# Single edits to a minibinder against SsgB

The target was the sporulation-specific cell division protein SsgB from Streptosporangiales, with the sequence: MSSSGTSITCEVGLQLIVPDRAPVPLVARLDYSVDDPYAIRAAFHVGDDEPVEWIFARELLTVGIIRETGEGDVRIWPSQDGKERMVNIALSSPFGQARFHAQVAPLSEFLHRTYELVPAGQESDYIDIDAEIAEHLS

The starting design was a 67-residue minibinder with the sequence: SKNKRPFIPAQREVVLKAIAFLLKNLPGRDPETVRREAKETLRGQVPPYVPRMLNKAVDKILARLLQ

Computed backbone of the complex, before any changes:
Amino acid sequence: MSSSGTSITCEVGLQLIVPDRAPVPLVARLDYSVDDPYAIRAAFHVGDDEPVEWIFARELLTVGIIRETGEGDVRIWPSQDGKERMVNIALSSPFGQARFHAQVAPLSEFLHRTYELVPAGQESDYIDIDAEIAEHLS
Amino acid sequence: SKNKRPFIPAQREVVLKAIAFLLKNLPGRDPETVRREAKETLRGQVPPYVPRMLNKAVDKILARLLQ
Repeated sequence: MSSSGTSITCEVGLQLIVPDRAPVPLVARLDYSVDDPYAIRAAFHVGDDEPVEWIFARELLTVGIIRETGEGDVRIWPSQDGKERMVNIALSSPFGQARFHAQVAPLSEFLHRTYELVPAGQESDYIDIDAEIAEHLS
Repeated sequence: SKNKRPFIPAQREVVLKAIAFLLKNLPGRDPETVRREAKETLRGQVPPYVPRMLNKAVDKILARLLQ
């Protein structure tokens, strides 16, 4: 039985970068829940009925706004568009790769709201690692 | 333990993989060497958003196995 947790949801406009073509404006839905405190879920709507979903570390986005970082099939790095702070998100899968541009400000606001729920470094207070270990060791 | 939104098993999956690795690889070997091997090997086998949880899980499981 899942517990009911506090969560943050927002929609962020961004651009899909297509080689040799104009960027495609998209909307991503970002979700964070205290029930999975290390993770951000992103759903990207690419004009299909089914959104494409990725799950990645909250810390990866937080760091990626400041400097290039990556883990697994996700890389995130900052850039500048005039005076506008931007972030790039590159996603890879066996079926293809995609790169997105987004403004930093809405992402920083989303992250700020998540850190108000679960401060950085306190994520383990919301999961019971010791109980899970005990269940599987005799 | 639920059904109405996707249960994300990342925390449980990390713990279970760390337990399996340590139970298989610890006997007869130096614990600190196995600890480092677990962390490095399992980073490629767990969702990338959980590296801090992986390290914590490995450390807690190893401490329990050495008691």

The site on SsgB combined a stretch near the C-terminus, from Ser124 to Leu137, with the loop around Asp35 and neighbouring strands. Hydrophobic target residues such as Ile127, Ile129 and Ile133 lay among acidic ones, including Asp130 and Glu132. The binder met this surface with its loops and its first and third helices. All structures and effects on binding described here were computed, and none was measured. Each round applied one edit to the current lead, the best design up to that point.

## Round 1: F7L

F7L replaced Phe7, in the binder's N-terminal loop, which had no persistent contact with the target. With this edit, predicted affinity rose sharply, and the variant became the current lead. Leu7 rested against target Ile127, Asp128, Ile129 and Glu132, while binder Lys4 gained contacts with target Asp125, Ile127 and Asp128. The smaller, branched side chain probably let the whole loop settle against the target.

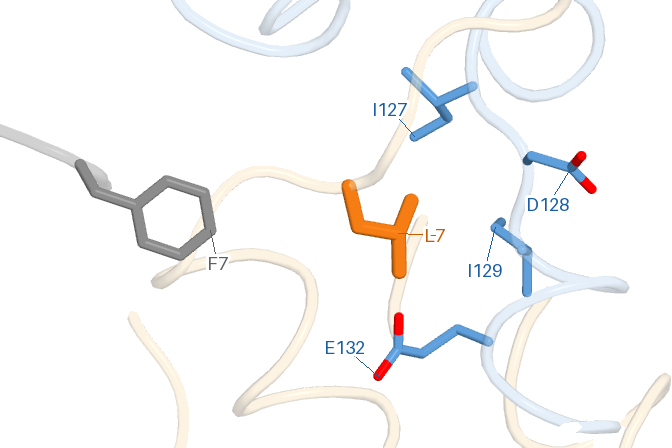
F7L, with the old binder laid onto the new pose, showing the old side chain in gray, the new one in orange and target Ile127, Asp128, Ile129 and Glu132 in blue. Each close-up shows one of several predicted models, with close polar atoms joined by dashes; the text counts only contacts that most of the models share.

## Round 2: Y49V

Y49V shortened the binder's loop residue Tyr49, which lay against target Ala39, Ile55, Phe56 and Ala57. The change seemed to hurt modelled binding and was discarded. Val49 only grazed target Tyr38, suggesting that valine was too short to cover the strand surface reached by the aromatic ring.

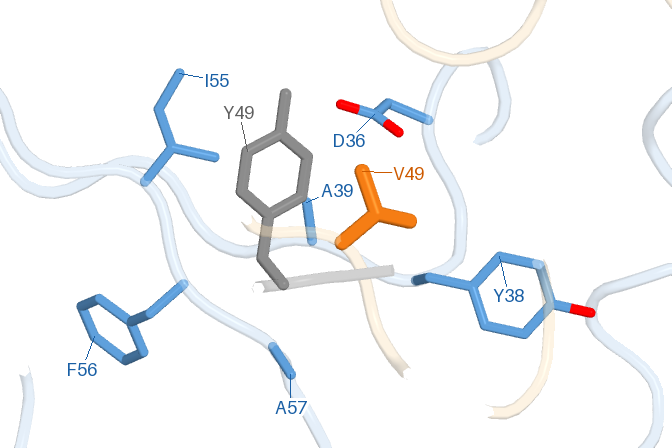
Y49V beside target Tyr38, Ala39, Ile55, Phe56 and Ala57.

## Round 3: R12N

R12N altered Arg12 in the binder's first helix, which formed a salt bridge with target Glu132. The predicted outcome for engagement of the target was a loss, and the current lead stood. Asn12 made only marginal contact with Glu132. Being short and neutral, it could not maintain the charge pairing, which probably explained the decline.

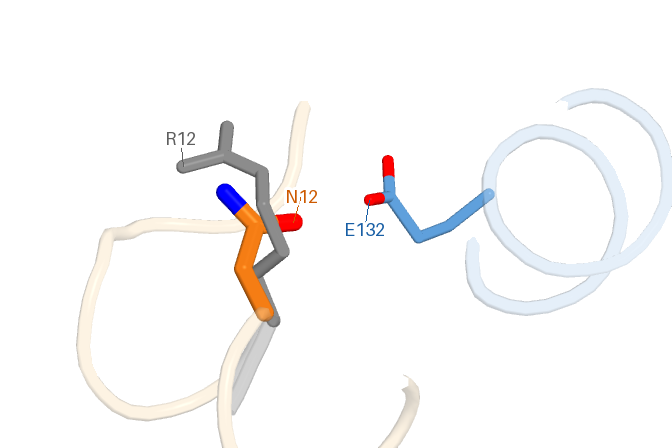
R12N next to target Glu132.

## Round 4: R5D

R5D reversed a charge in the binder's N-terminal loop. Arg5 touched target Val34, formed a salt bridge with target Asp35 and made backbone hydrogen bonds to target Tyr126 and Asp128. After the edit, the binder showed a large loss in computed affinity, so arginine was retained. Asp5 had no lasting contact, the binder shifted, and its Lys4 left target Asp125, Ile127 and Asp128. Repulsion from this acidic surface plausibly displaced the loop.

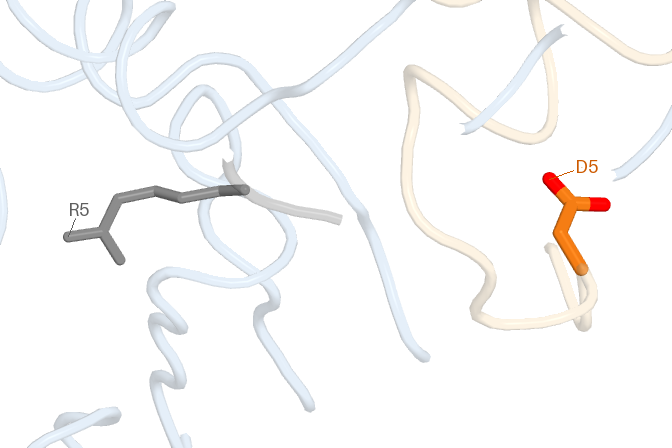
R5D, with the old binder laid onto the new pose and no target residue near enough to be drawn.

## Round 5: I61M

I61M changed Ile61 in the binder's third helix, which rested on target Ile133. The edit left the predicted interaction essentially alone and was not adopted. Met61 reached both target Ile133 and Leu137, but binder Ile19 and Leu65 lost touch with the latter. Hydrophobic packing appeared to be redistributed without net benefit.

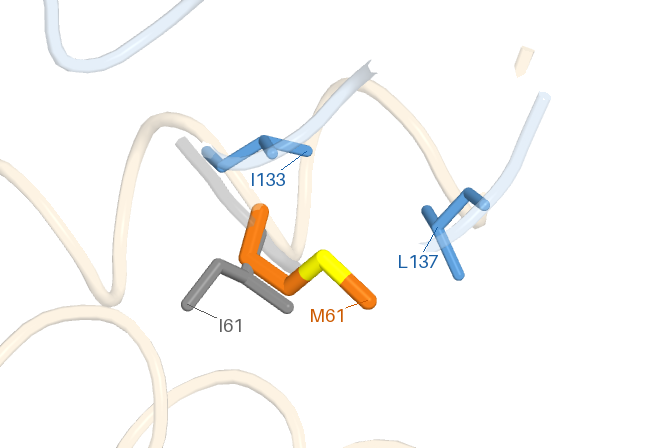
I61M with target Ile133 and Leu137.

## Round 6: L7R

L7R put a charge in place of the binder's loop residue Leu7, which touched target Ile127, Asp128, Ile129 and Glu132. Here, predicted binding got far worse, and the edit was dropped. The variant could not be placed on the target with confidence, so its contacts offered no explanation. A long, charged side chain may have suited the target's isoleucines poorly, despite the acidic residues nearby.

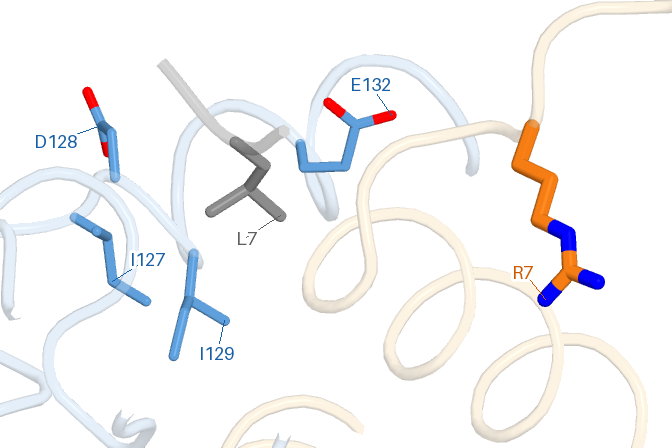
L7R laid onto the earlier design's pose, with target Ile127, Asp128, Ile129 and Glu132.

## Round 7: K60Y

K60Y replaced Lys60 in the binder's third helix, which lay along target Ile129 and Ile133 and formed a salt bridge with target Asp130. When the binder carried this edit, its computed affinity fell steeply, and lysine was kept. Tyr60 preserved the isoleucine contacts but lost the salt bridge. Binder Arg64 paired with Asp130 instead, apparently without making up for the missing charge at position 60.

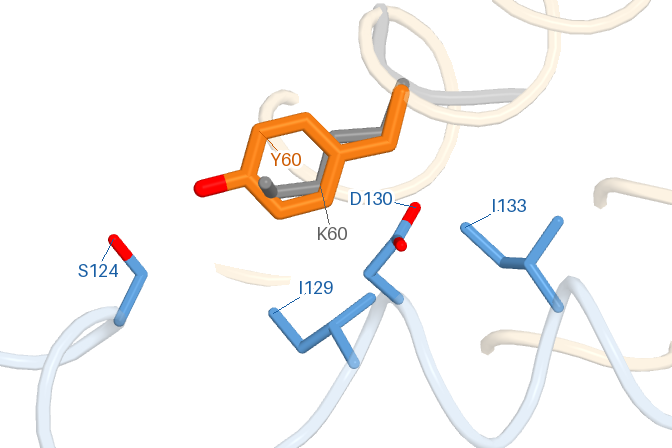
K60Y among target Ser124, Ile129, Asp130 and Ile133.

## Round 8: V15Y

V15Y enlarged Val15 in the binder's first helix, which sat against target Glu132 and Ile133. The change appeared to hurt predicted binding severely and was rejected. No reliable arrangement of the complex emerged. Crowding between the binder and target helices was a plausible cause, although there were no dependable contacts to confirm it.

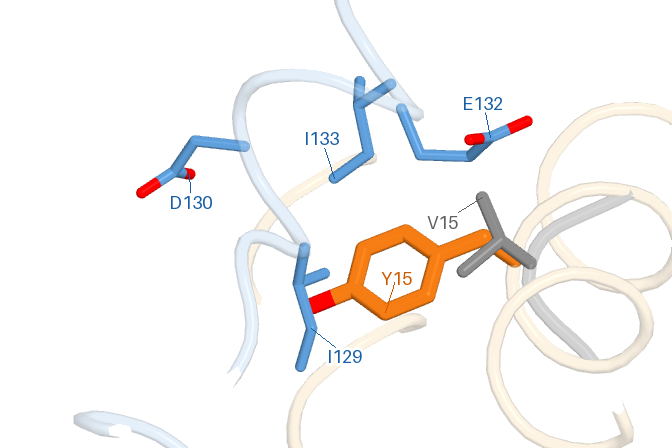
V15Y laid onto the earlier design's pose, with target Ile129, Asp130, Glu132 and Ile133.

## Round 9: R64V

R64V removed the charge of Arg64 in the binder's third helix, which touched target Ala134 in the current lead. The modelled outcome was no appreciable change in engagement, and the edit was not carried forward. Val64 met target Leu137 instead, suggesting that a modest hydrophobic contact served as well as arginine here.

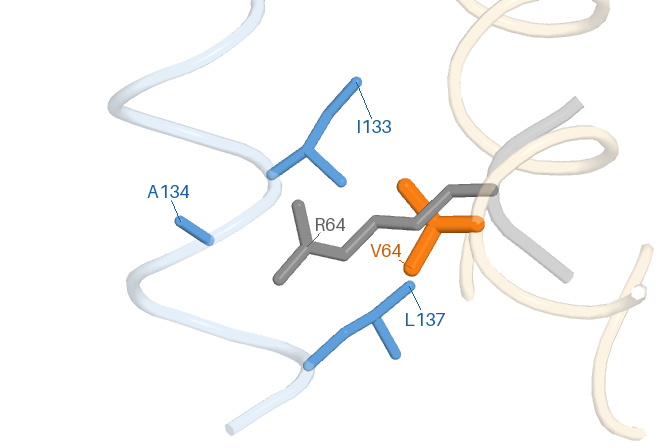
R64V near target Ile133, Ala134 and Leu137.

## Round 10: K4R

K4R exchanged basic residues in the binder's N-terminal loop, where Lys4 ran along target Asp125 through Asp128. After the edit, predicted affinity was roughly level with that of the current lead, which stayed in place. Arg4 formed salt bridges with target Asp125 and Asp130 but no longer touched target Tyr126. Exposed ion pairs compete with water, which may explain why the new ones added little.

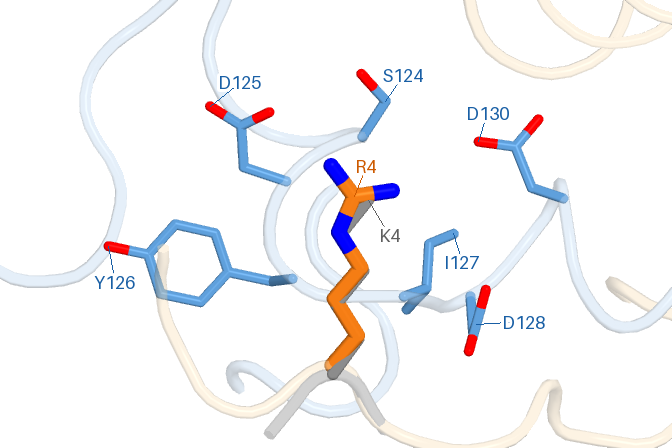
K4R alongside target Ser124 through Asp128 and Asp130.

## Round 11: L7Q

L7Q placed a neutral amide in the binder's loop, where Leu7 contacted target Ile127, Asp128, Ile129 and Glu132. The edit greatly weakened the computed interaction and was set aside. As with arginine, the bound position was too uncertain for contacts to be assigned. Since glutamine is uncharged and near leucine in size, the result pointed to a need for nonpolar character.

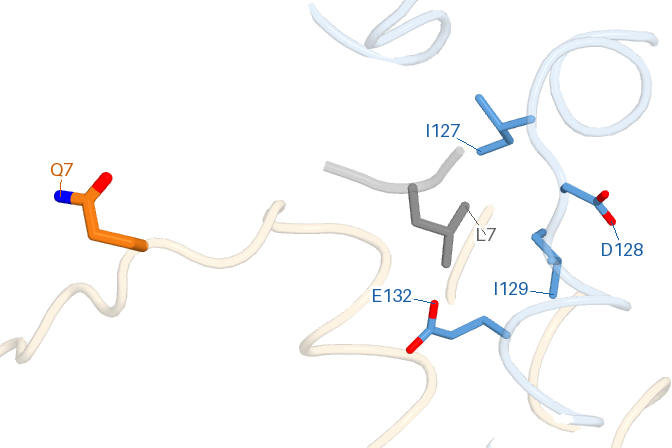
L7Q laid onto the earlier design's pose, with target Ile127, Asp128, Ile129 and Glu132.

## Round 12: K56V

K56V shortened Lys56 in the binder's third helix, which touched target Ser124. In this case, predicted binding got better, and K56V joined F7L in the current lead. Val56 only brushed target Tyr38, Ser124 and Ile129, so the contacts did not readily explain the gain. Removing a flexible, charged side chain that lacked a salt bridge to the target may have lowered the cost of association.

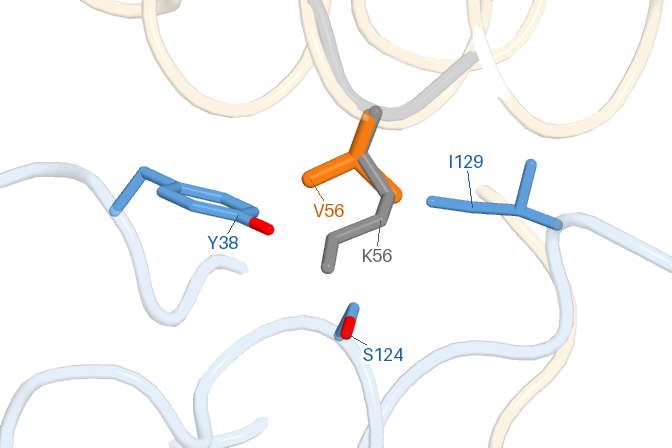
K56V with target Tyr38, Ser124 and Ile129.

## Round 13: K60Y

K60Y was applied with Val56 now a helical turn away. Binder Lys60 still contacted target Ile129 and Ile133 and paired with target Asp130. With tyrosine in its place, expected affinity fell sharply, and the current lead was unchanged. Tyr60 touched the same residues and hydrogen-bonded to Asp130, while contacts around the binder's N-terminal loop rearranged. Together with round 7, this suggested that neither packing nor a neutral hydrogen bond could replace the salt bridge.

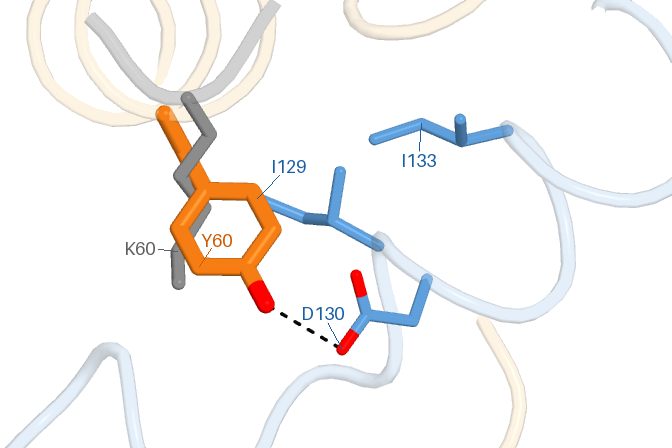
K60Y beside target Ile129, Asp130 and Ile133.

## Round 14: M53L

M53L altered Met53 in the binder's third helix, which nestled against target Tyr38, Ile127 and Ile129. The change seemed to do little to modelled binding, and methionine stayed. Leu53 lost Ile127 but kept the other partners, which was apparently enough hydrophobic coverage.

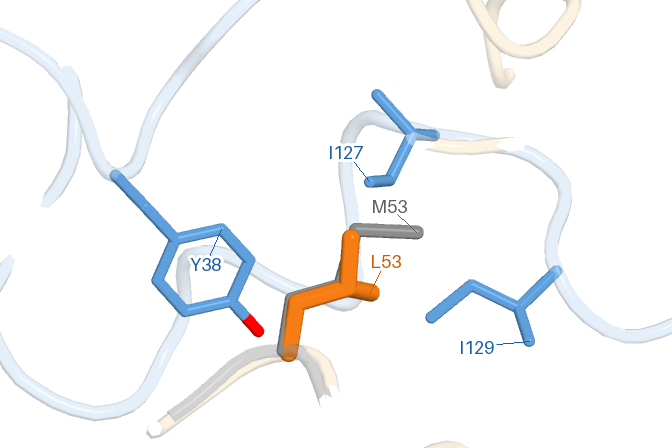
M53L among target Tyr38, Ile127 and Ile129.

## Round 15: V50Y

V50Y enlarged the binder's loop residue Val50, which had no consistent target contact. The predicted outcome for engagement was an improvement, and the edit entered the current lead alongside F7L and K56V. Tyr50 lay against target Asp36 and Tyr38 and hydrogen-bonded to Asp36. Its ring probably spanned a gap that valine had left open, bringing a hydroxyl group to the target's acidic loop.

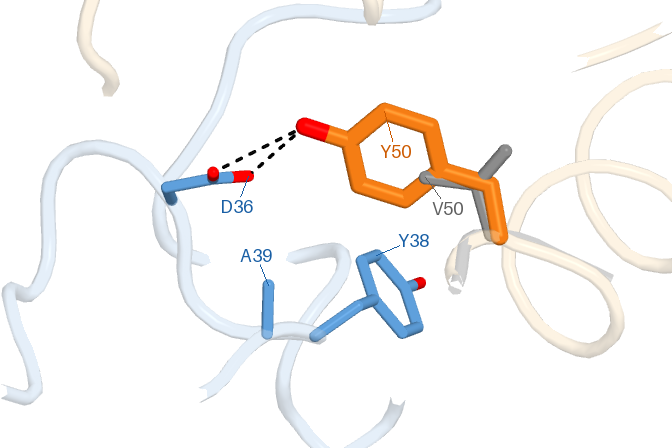
V50Y near target Asp36, Tyr38 and Ala39.

## Round 16: L7F

L7F restored the starting residue to the binder's loop, where Leu7 still met target Ile127, Asp128, Ile129 and Glu132. After the edit, the binder showed a large loss in predicted affinity relative to the current lead, so leucine remained. Phe7 kept these contacts except Asp128, but binder Lys4 came away from target Asp125, Tyr126 and Ile127. This mirrored round 1 and suggested that the bulky ring kept the neighbouring loop residues from seating.

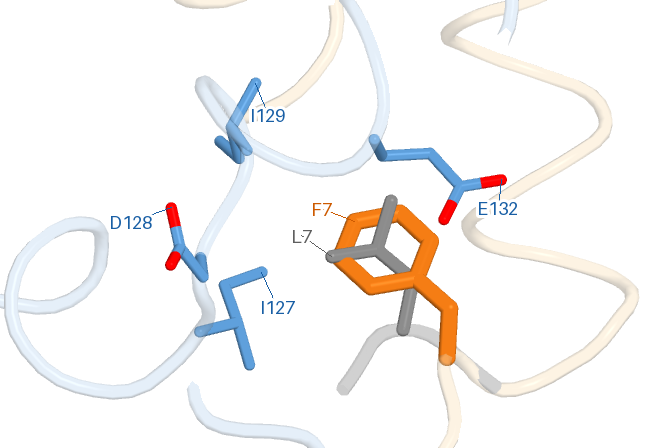
L7F with target Ile127, Asp128, Ile129 and Glu132.

## Round 17: P51A

P51A replaced Pro51 at the start of the binder's third helix, where it touched target Glu71. The edit left the computed interaction much as it was and was not kept. Ala51 made no sustained target contact, implying that the proline's contact had contributed little.

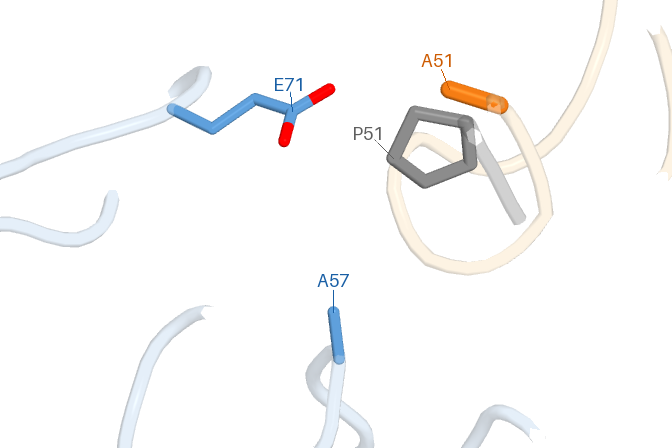
P51A near target Ala57 and Glu71.

## Round 18: L7R

L7R was applied to a binder now carrying Val56 and Tyr50, in which loop residue Leu7 lay on target Ile127, Asp128, Ile129 and Glu132. Modelled binding got much worse, and the edit was rejected. Arg7 found no stable partner, and binder Lys4 lost target Asp125, Tyr126 and Ile127. The loop's hold again appeared to depend on a compact hydrophobic side chain at position 7.

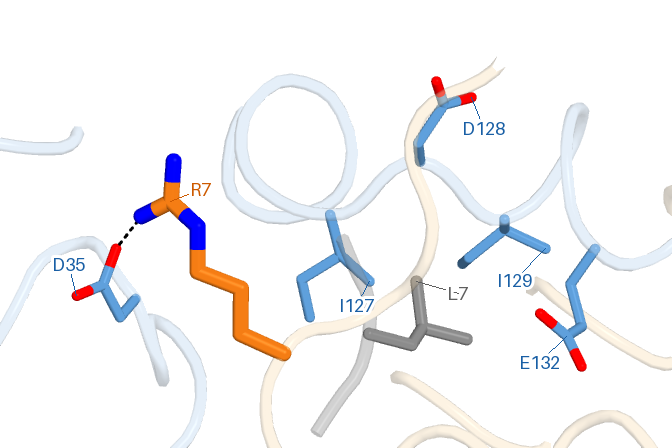
L7R with target Asp35, Ile127, Asp128, Ile129 and Glu132.

## The design combining F7L, K56V and V50Y

The best design overall carried F7L, K56V and V50Y. It was predicted to bind far better than the starting design, and its interface was modelled with confidence.

Its sequence was: SKNKRPLIPAQREVVLKAIAFLLKNLPGRDPETVRREAKETLRGQVPPYYPRMLNVAVDKILARLLQ

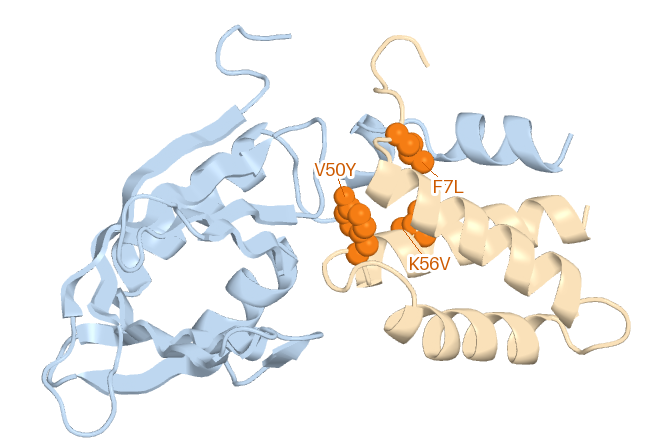
The whole final complex, with the target in pale blue, the binder in pale orange and the side chains changed by F7L, K56V and V50Y as orange spheres.

The predictions favoured a binder whose N-terminal loop lay closely along target Asp125 to Ile129. Leucine was by far the best residue tried at binder position 7, where aromatic, polar and charged alternatives all fared poorly. Positive side chains were favoured at binder positions 5, 12 and 60, opposite target Asp35, Glu132 and Asp130 respectively, with the larger penalties following the edits at 5 and 60.

Elsewhere on the binder, tyrosine was preferred to valine at both 49 and 50, the former covering the target's strands and the latter reaching target Asp36 and Tyr38. Valine was preferred to tyrosine at position 15, against the target helix, and to lysine at position 56. Binder positions 4, 51, 53, 61 and 64 each tolerated the one alternative tried, and new contacts there did not raise predicted affinity.

The predictions therefore argued against placing negative charge at binder position 5, giving up the salt bridges at 12 and 60, shrinking the aromatic side chain at 49, or putting bulky or polar side chains at 7 and 15.